The target is a YlbF family regulator from a Clostridia bacterium.

Target sequence: MSVYDKAYELAQALINSPEYLHYMACKEKLEKDLASYSMLQHFRRQQWEVQMFRLLGHEVNEEVTQELEQLYAYLSAEPVINEYLTAEYQFSRMVSTVQKILSEAIGFWTVDEPCDKNIN

Starting minibinder: SEAFRRLKEFLREQFKNKPGAPELLAELDEQIDIGAAAAEEEDAEGVDAAMQAMVDLVDDFRDNNQ

The predicted pose of the binder on its target:
């Protein structure tokens, strides 16, 4: 069995996982709540714009940062959004764990990452 | 509809003490009403357009109050 056959098996295990299936169910529910879905999409766009503004060397007004923090607190309190973000986070942790397993085995991407034993 | 009512309350609190807030909030309320009507008709494009208009209104307000 080739490396690529094993990669396909891993992909199947991920998309059949309870974490992925729950994430997809929450995503589908969110997409049907048009107001909540639109609010979250626009929040993410604004957050990305702020990150790009900083990347280009510009200072971001503290008022803008506070507005985004307040908007995030509001959005994360909405049940359909909260359930989606929680499910997304849990599946993302699974994906990150898979990536860490691969990185540690290969040695390509483990440079200078803190581990649980490095408490700062 | 409940999501839009909560959004209206959130925006009133966020901008209540800023110069020009009453006019901004009136314009935002109009877009909230448009978006709520679009949501009742399952018009996703109408909801997104209202949300974008609200973003544009806030951006313009911020630019004028630098």
């Amino acid at each position: 069995m080739s490396v690529y056959d094993k990669a396909y098996e891993l992909a199947q295990a991920l998309i059949n996982s309870p974490e992925y299936l729950h994430y997809m169910a929450c995503k589908e529910k969110l997409e049907k709540d048009l107001a909540s879905y639109s609010m979250l999409q626009h929040f993410r766009r604004q957050q990305w714009e702020v990150q790009m503004f900083r990347l280009l060397g510009h200072e971001v007004n503290e008022e803008v940062t506070q507005e985004l923090e307040q908007l995030y607190a509001y959005l994360s309190a909405e049940p359909v959004i909260n359930e989606y973000l929680t499910a997304e986070y849990q599946f993302s942790r699974m994906v990150s764990t898979v990536q860490k397993i691969l990185s540690e085995a290969i040695g390509f991407w483990t440079v200078d990452e803190p581990c649980d034993k490095n408490i700062n | 509809s409940e999501a839009f009512r909560r959004l209206k309350e959130f925006l009133r609190e966020q901008f209540k003490n800023k110069p020009g807030a009453p006019e901004l909030l009136a314009e935002l309320d109009e877009q909230i009403d448009i978006g709520a009507a679009a949501a009742e008709e399952e018009d996703a494009e109408g909801v997104d357009a209202a949300m974008q208009a609200m973003v544009d209104l806030v951006d313009d307000f911020r630019d004028n109050n630098q």

None of these binders has been made or tested, so every structure and binding effect here is a prediction.

Trial 1 applies F10L/E42S/R62V to the starting binder. Its Phe10 rests against the target's Gln70, Leu71 and Tyr74, Glu42 grazes target Leu34, and Arg62 lies on target Val64 while forming a salt bridge with Glu67. Predicted affinity falls sharply, and no reliable binding pose emerges. Giving up both an aromatic ring and a charge pair could explain it, though their effects can't be separated.

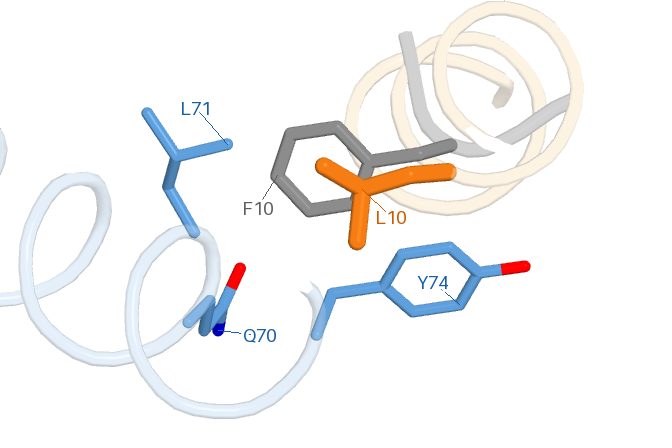
F10L beside target Gln70, Leu71 and Tyr74, with the old side chain gray, the new one orange and target residues blue. Throughout, dashed lines are the polar contacts of just the one model drawn; only those that persist from model to model count as bonds in the text.

Trial 2 is L7F. Leu7, in the binder's first helix, contacts target Met39 and has a backbone hydrogen bond with target Tyr74. The variant comes out behind in the prediction, so the starting design remains the incumbent, the best so far. Its placement is too uncertain to show why.

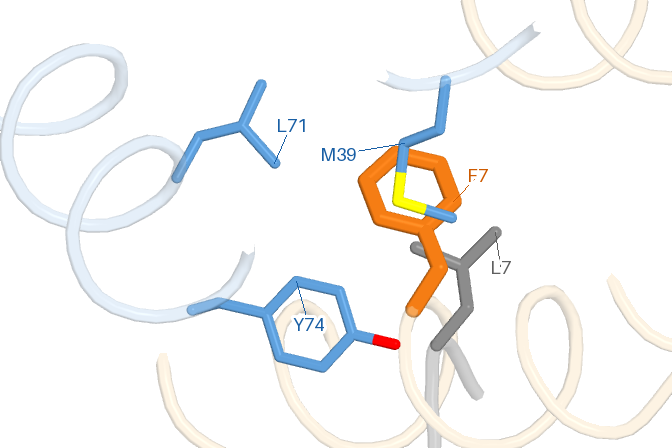
L7F with target Met39, Leu71 and Tyr74.

Trial 3 combines F10Y/K18M/D48F. Besides the Phe10 contacts, it involves the salt bridges from loop residue Lys18 to target Glu63 and Glu67, and a hydrogen bond from Asp48 to target His42. The result is a far poorer predicted binder with no dependable pose. Methionine and phenylalanine can't reproduce those polar links, which may be part of the cost.

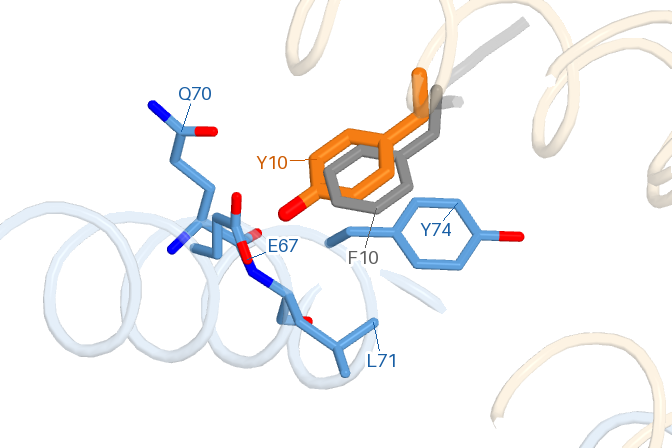
F10Y overlaid on the incumbent's pose, near target Glu67, Gln70, Leu71 and Tyr74.

Trial 4, F4A/L7M/F10A, changes one face of helix 1, where Phe4 meets target Ala35, Leu7 meets Met39 and Phe10 meets the patch around Leu71. It is predicted to destabilize the complex severely, and the binder's position is unresolved. Trimming two rings to methyl groups probably removes too much hydrophobic surface.

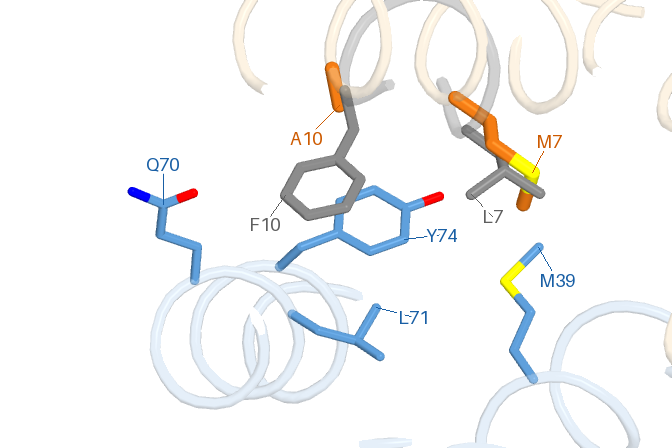
L7M and F10A overlaid on the incumbent's pose, with target Met39, Gln70, Leu71 and Tyr74.

Trial 5 is A3Q/F4M/L7V. The binder's Ala3 skims target Ala35, Ser36, Met39 and Tyr74, next to the contacts made by Phe4 and Leu7. Predicted affinity is much lower, again without a trustworthy pose. A shorter side chain at 7 may leave a gap, but any of the three mutations could be responsible.

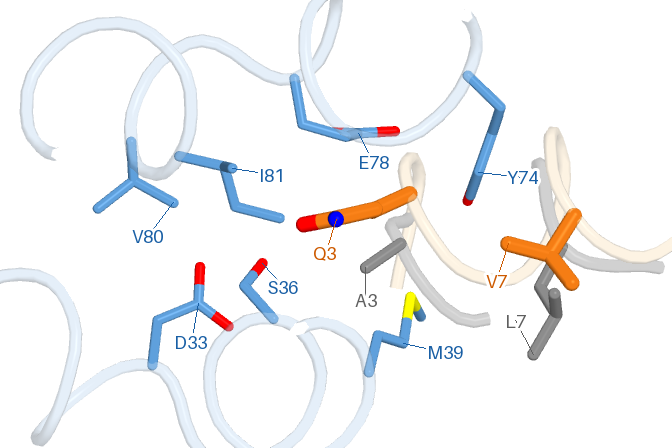
A3Q and L7V overlaid on the incumbent's pose, among target Asp33, Ser36, Met39, Tyr74, Glu78, Val80 and Ile81.

Trial 6 brings A39V/V55T/D63A. The binder's Ala39 in helix 2 and Asp63 in helix 3 have no consistent target contact, while Val55 just reaches target His42 and Gln46. This variant comes out far ahead in the prediction and becomes the incumbent. Thr55 settles against target Gln46, Val39 brushes target Ala35, and Ala63 stays clear. Elsewhere, binder Phe4 reaches Met39, Gln14 hydrogen-bonds to the Glu67 backbone, and Asp59 bonds to Gln46. Threonine plausibly suits a polar neighbor better than valine does, but the credit belongs to the trio.

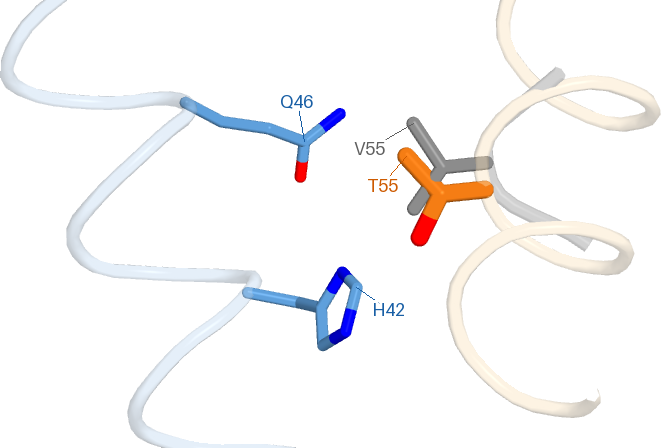
V55T beside target His42 and Gln46.

Trial 7 adds L7M/V47L/R62M to that design. The binder's Leu7 sits on target Met39, Val47 on Leu34, and Arg62 on Val64 and Glu67. Predicted affinity falls a long way, leaving no credible pose. Methionine can't keep the salt bridge to Glu67, though the two reshaped hydrophobic contacts may matter as much.

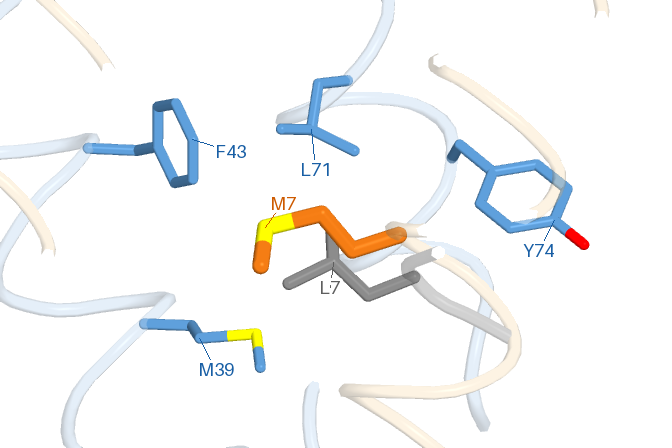
L7M near target Met39, Phe43, Leu71 and Tyr74.

Trial 8 is F15Y, adding a hydroxyl to a helix 1 ring that lightly touches target Glu67. It is predicted to destabilize the complex substantially. Tyr15 does lean on Glu67 and hydrogen-bond to it, but binder Lys18 loses its salt bridge there and Gln14 its bond to the backbone. The new partner seems to displace more useful ones.

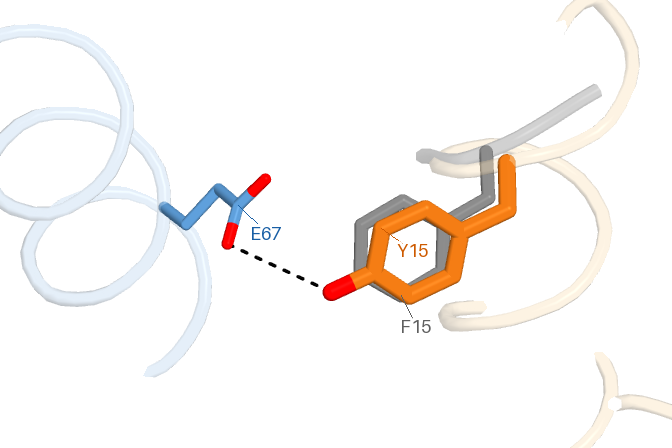
F15Y next to target Glu67.

Trial 9 tests A3Q alone. In this incumbent, binder Ala3 nestles against target Met39. The variant is a much poorer predicted binder. Gln3 hydrogen-bonds to target Asp33 and Ser36 and contacts Ala35, but it no longer rests on Met39. A long polar side chain may fit this spot less well than a methyl group, despite the added bonds.

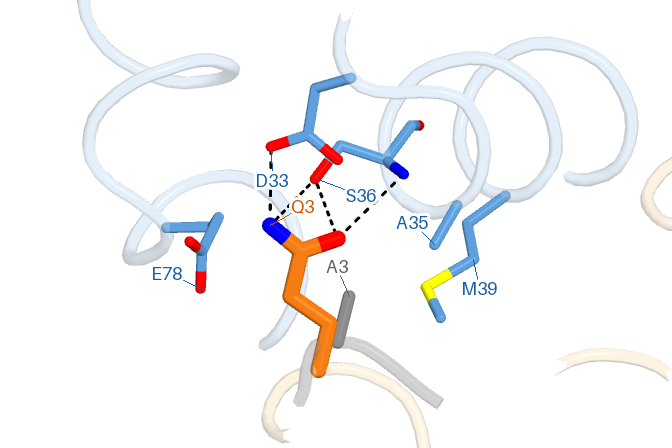
A3Q among target Asp33, Ala35, Ser36, Met39 and Glu78.

Trial 10, E42A, shortens a binder loop residue that only grazes target Leu34. Predicted affinity is far lower, and the pose becomes uncertain. So faint a contact doesn't explain a loss this large.

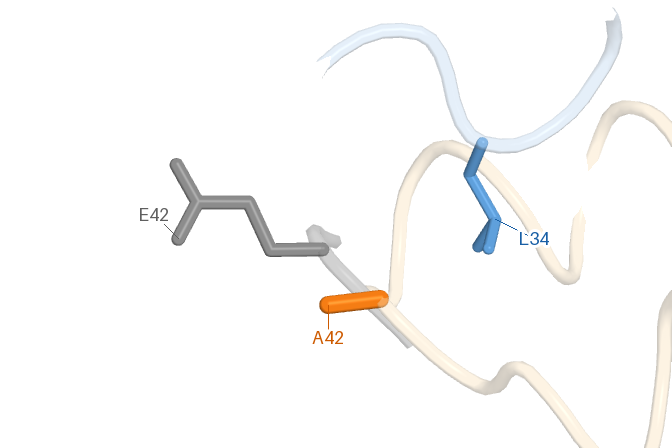
E42A near target Leu34.

Trial 11 is R62H, replacing the helix 3 arginine that lies on target Val64 and pairs with Glu67. Predicted affinity rises, making this the new incumbent. His62 fits against both residues and hydrogen-bonds to Glu67. Binder Asp48 also gains a bond to target Ser38, while Asp59 loses its bond to Gln46. A compact polar ring appears to serve the hydrophobic valine and the acid together, with no need for a salt bridge.

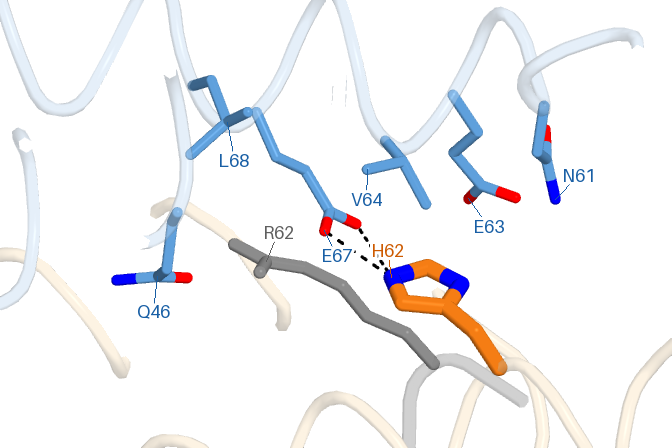
R62H with target Gln46, Asn61, Glu63, Val64, Glu67 and Leu68.

Trial 12 tries A3Q on the His62 design, where Ala3 lightly touches target Ala35, Ser36, Met39 and Tyr74. It comes out behind in the prediction. Gln3 bonds to target Ser36 and binder Leu7 gains contact with Tyr74, so the contacts offer no clear cause. Perhaps glutamine's bond doesn't repay the cost of leaving water.

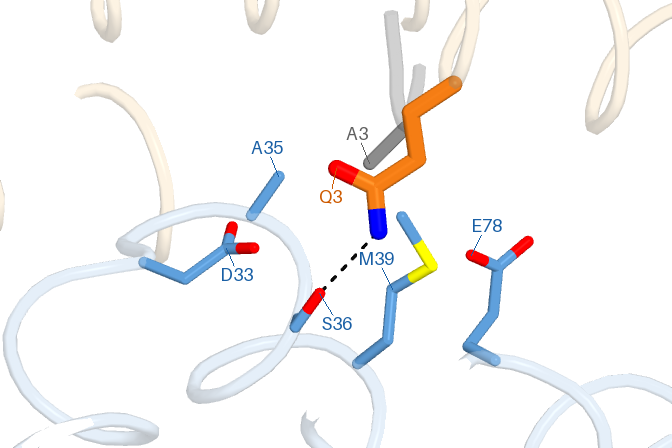
A3Q on the His62 design, with target Asp33, Ala35, Ser36, Met39 and Glu78.

Trial 13 is A3Q/L7F/E40D. The binder's Ala3 and Leu7 both sit by target Met39, and Glu40 in helix 2 has no lasting target contact. Predicted affinity falls steeply. The binder docks differently, with Phe7 against target Met52, Phe53, Leu56 and His58, Gln3 on Val64, and Asp40 paired with Arg45. These contacts say little about how each mutation would fit the original site.

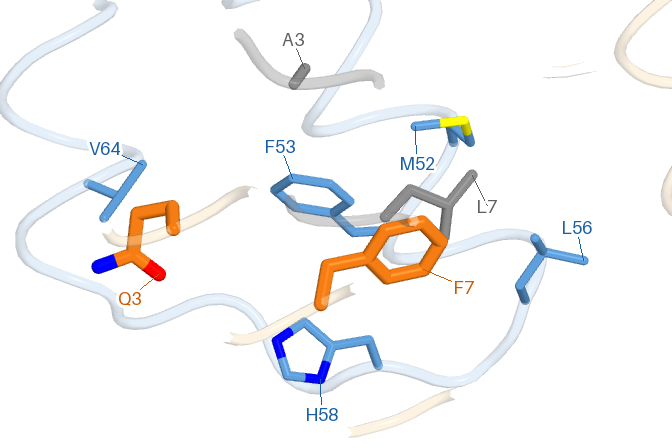
L7F and A3Q with target Met52, Phe53, Leu56, His58 and Val64, the earlier binder overlaid on the variant's pose.

Trial 14 makes A3G/Q14K/D43E. The binder's Ala3 skims the area around target Met39, Asp43 grazes Leu34, and Gln14 lies along Glu67, hydrogen-bonding to its backbone and to Gln70. The set is predicted to destabilize the complex greatly, and no firm pose results. Lysine may not replace the amide's two bonds, and glycine could loosen the helix.

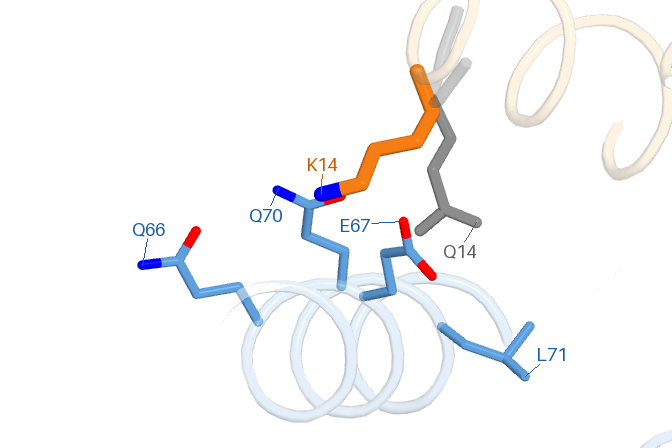
Q14K overlaid on the incumbent's pose, near target Gln66, Glu67, Gln70 and Leu71.

Trial 15 applies L7F alone to the incumbent, whose Leu7 still contacts target Met39 and has its backbone bond with Tyr74. The variant is a better predicted binder and takes over as incumbent. Phe7 keeps both interactions and also presses against target Leu71 and Tyr74, apparently filling that hydrophobic patch more completely. The same mutation came out behind in trial 2, so its predicted benefit seems to depend on the mutations adopted since.

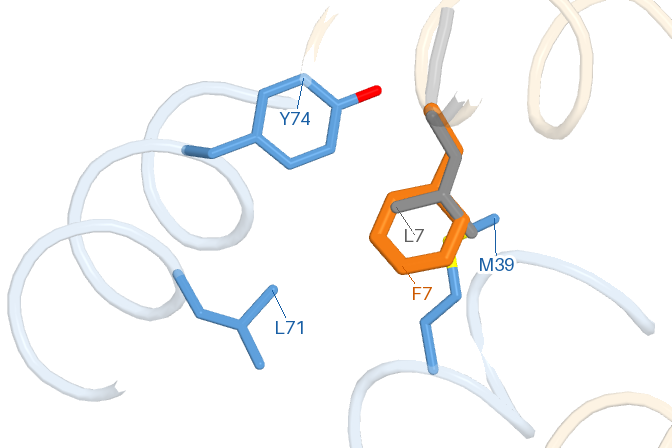
L7F on the His62 design, with target Met39, Leu71 and Tyr74.

Trial 16 is D48T, in helix 3, where the aspartate now only brushes target Ser38 and His42. Predicted affinity is much lower, with no convincing pose. Those light contacts hardly account for it, although aspartate bonded to each residue in earlier designs, and threonine is less comfortable in a helix.

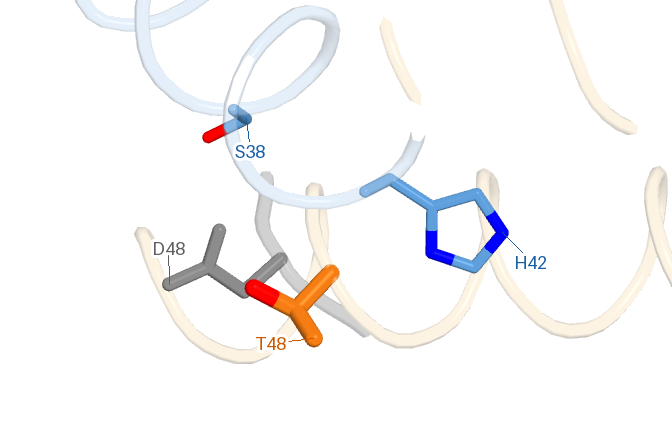
D48T beside target Ser38 and His42.

Trial 17, H62F, swaps the ring that touches target Val64 and hydrogen-bonds to Glu67. It comes out far behind in the prediction. Phe62 contacts both residues but can't form the hydrogen bond, and binder Phe15 loses its contact with Glu67. This suggests that histidine's polarity matters along with its shape.

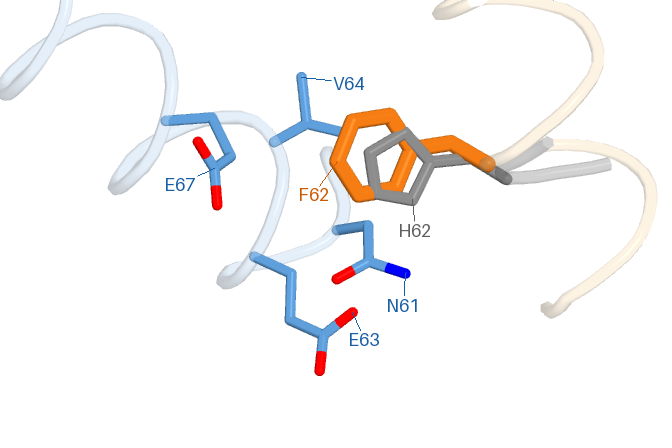
H62F with target Asn61, Glu63, Val64 and Glu67.

Trial 18 is M51R. The binder's Met51 reaches from helix 3 to target Ser38, Met39 and His42. Predicted affinity falls heavily, and the binder can't be placed with confidence. Arginine probably forces a charge into a spot that is best filled by a nonpolar chain.

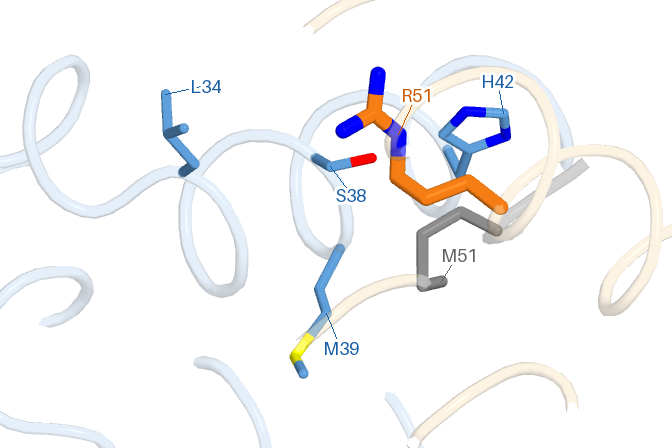
M51R overlaid on the incumbent's pose, with target Leu34, Ser38, Met39 and His42.

Trial 19 combines R6K/V39I/Q52H. The binder's Arg6 forms a salt bridge with target Glu78, Val39 skims Leu34 and Ala35, and Gln52 rests on His42. This is a far poorer predicted binder. The pose shifts: Lys6 merely grazes target Tyr74, Ile39 meets Ala35, and His52 bonds to Arg45. Binder Val47 comes away from Leu34 and Thr55 from Gln46. The lost salt bridge and helix 3 contacts likely outweigh the gains, though no one mutation can be blamed.

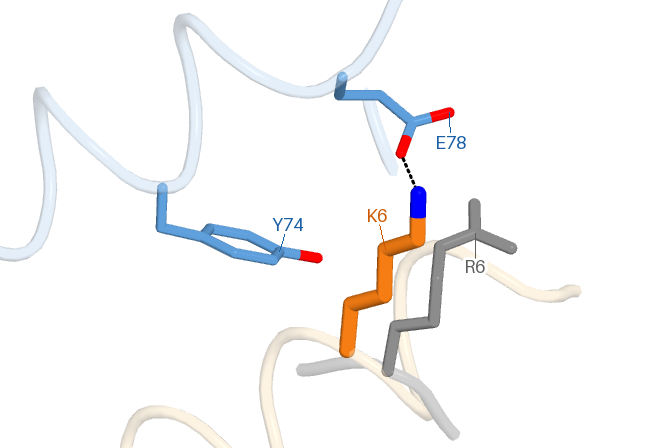
R6K near target Tyr74 and Glu78.

The best design is the one from trial 15, carrying L7F/A39V/V55T/R62H/D63A. Its interface is modelled with confidence, and its predicted affinity is much higher than that of the starting binder.

Final sequence: SEAFRRFKEFLREQFKNKPGAPELLAELDEQIDIGAAAVEEEDAEGVDAAMQAMTDLVDDFHANNQ

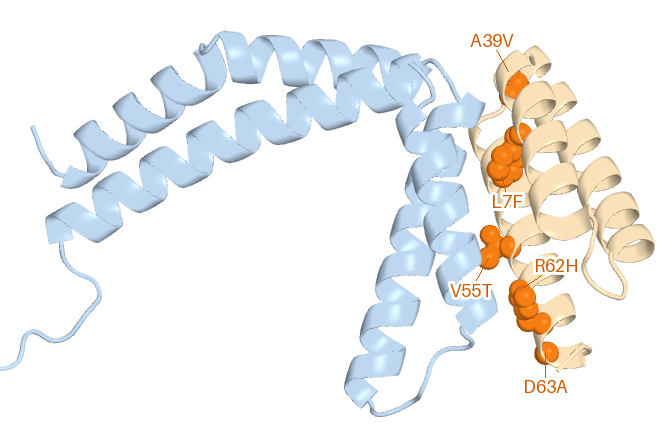
The final complex, with the target pale blue, the binder pale orange and side chains that differ from the start as orange spheres.

Against this target, the predictions favor a hydrophobic core with well-matched polar groups around it. Binder Phe4, Phe7 and Phe10 cover target Ala35, Met39, Leu71 and Tyr74, although Phe7 helps only in the later design. On helix 3, nonpolar Met51 meets target Met39 and His42, while Ala44 and Val47 cover Leu34. Gln52 and Thr55 sit against the target's polar His42 and Gln46.

Target Glu67 is the polar hub, served by the binder's Gln14 amide, Lys18 charge and His62 ring, with Phe15 alongside. Binder Arg6 pairs with target Glu78. The predictions also favor keeping alanine at binder position 3 and the acids at 42 and 48, despite their light contacts. They weigh against glutamine at 3, tyrosine at 15, arginine at 51 and phenylalanine at 62, and against assuming that an extra hydrogen bond makes a better binder.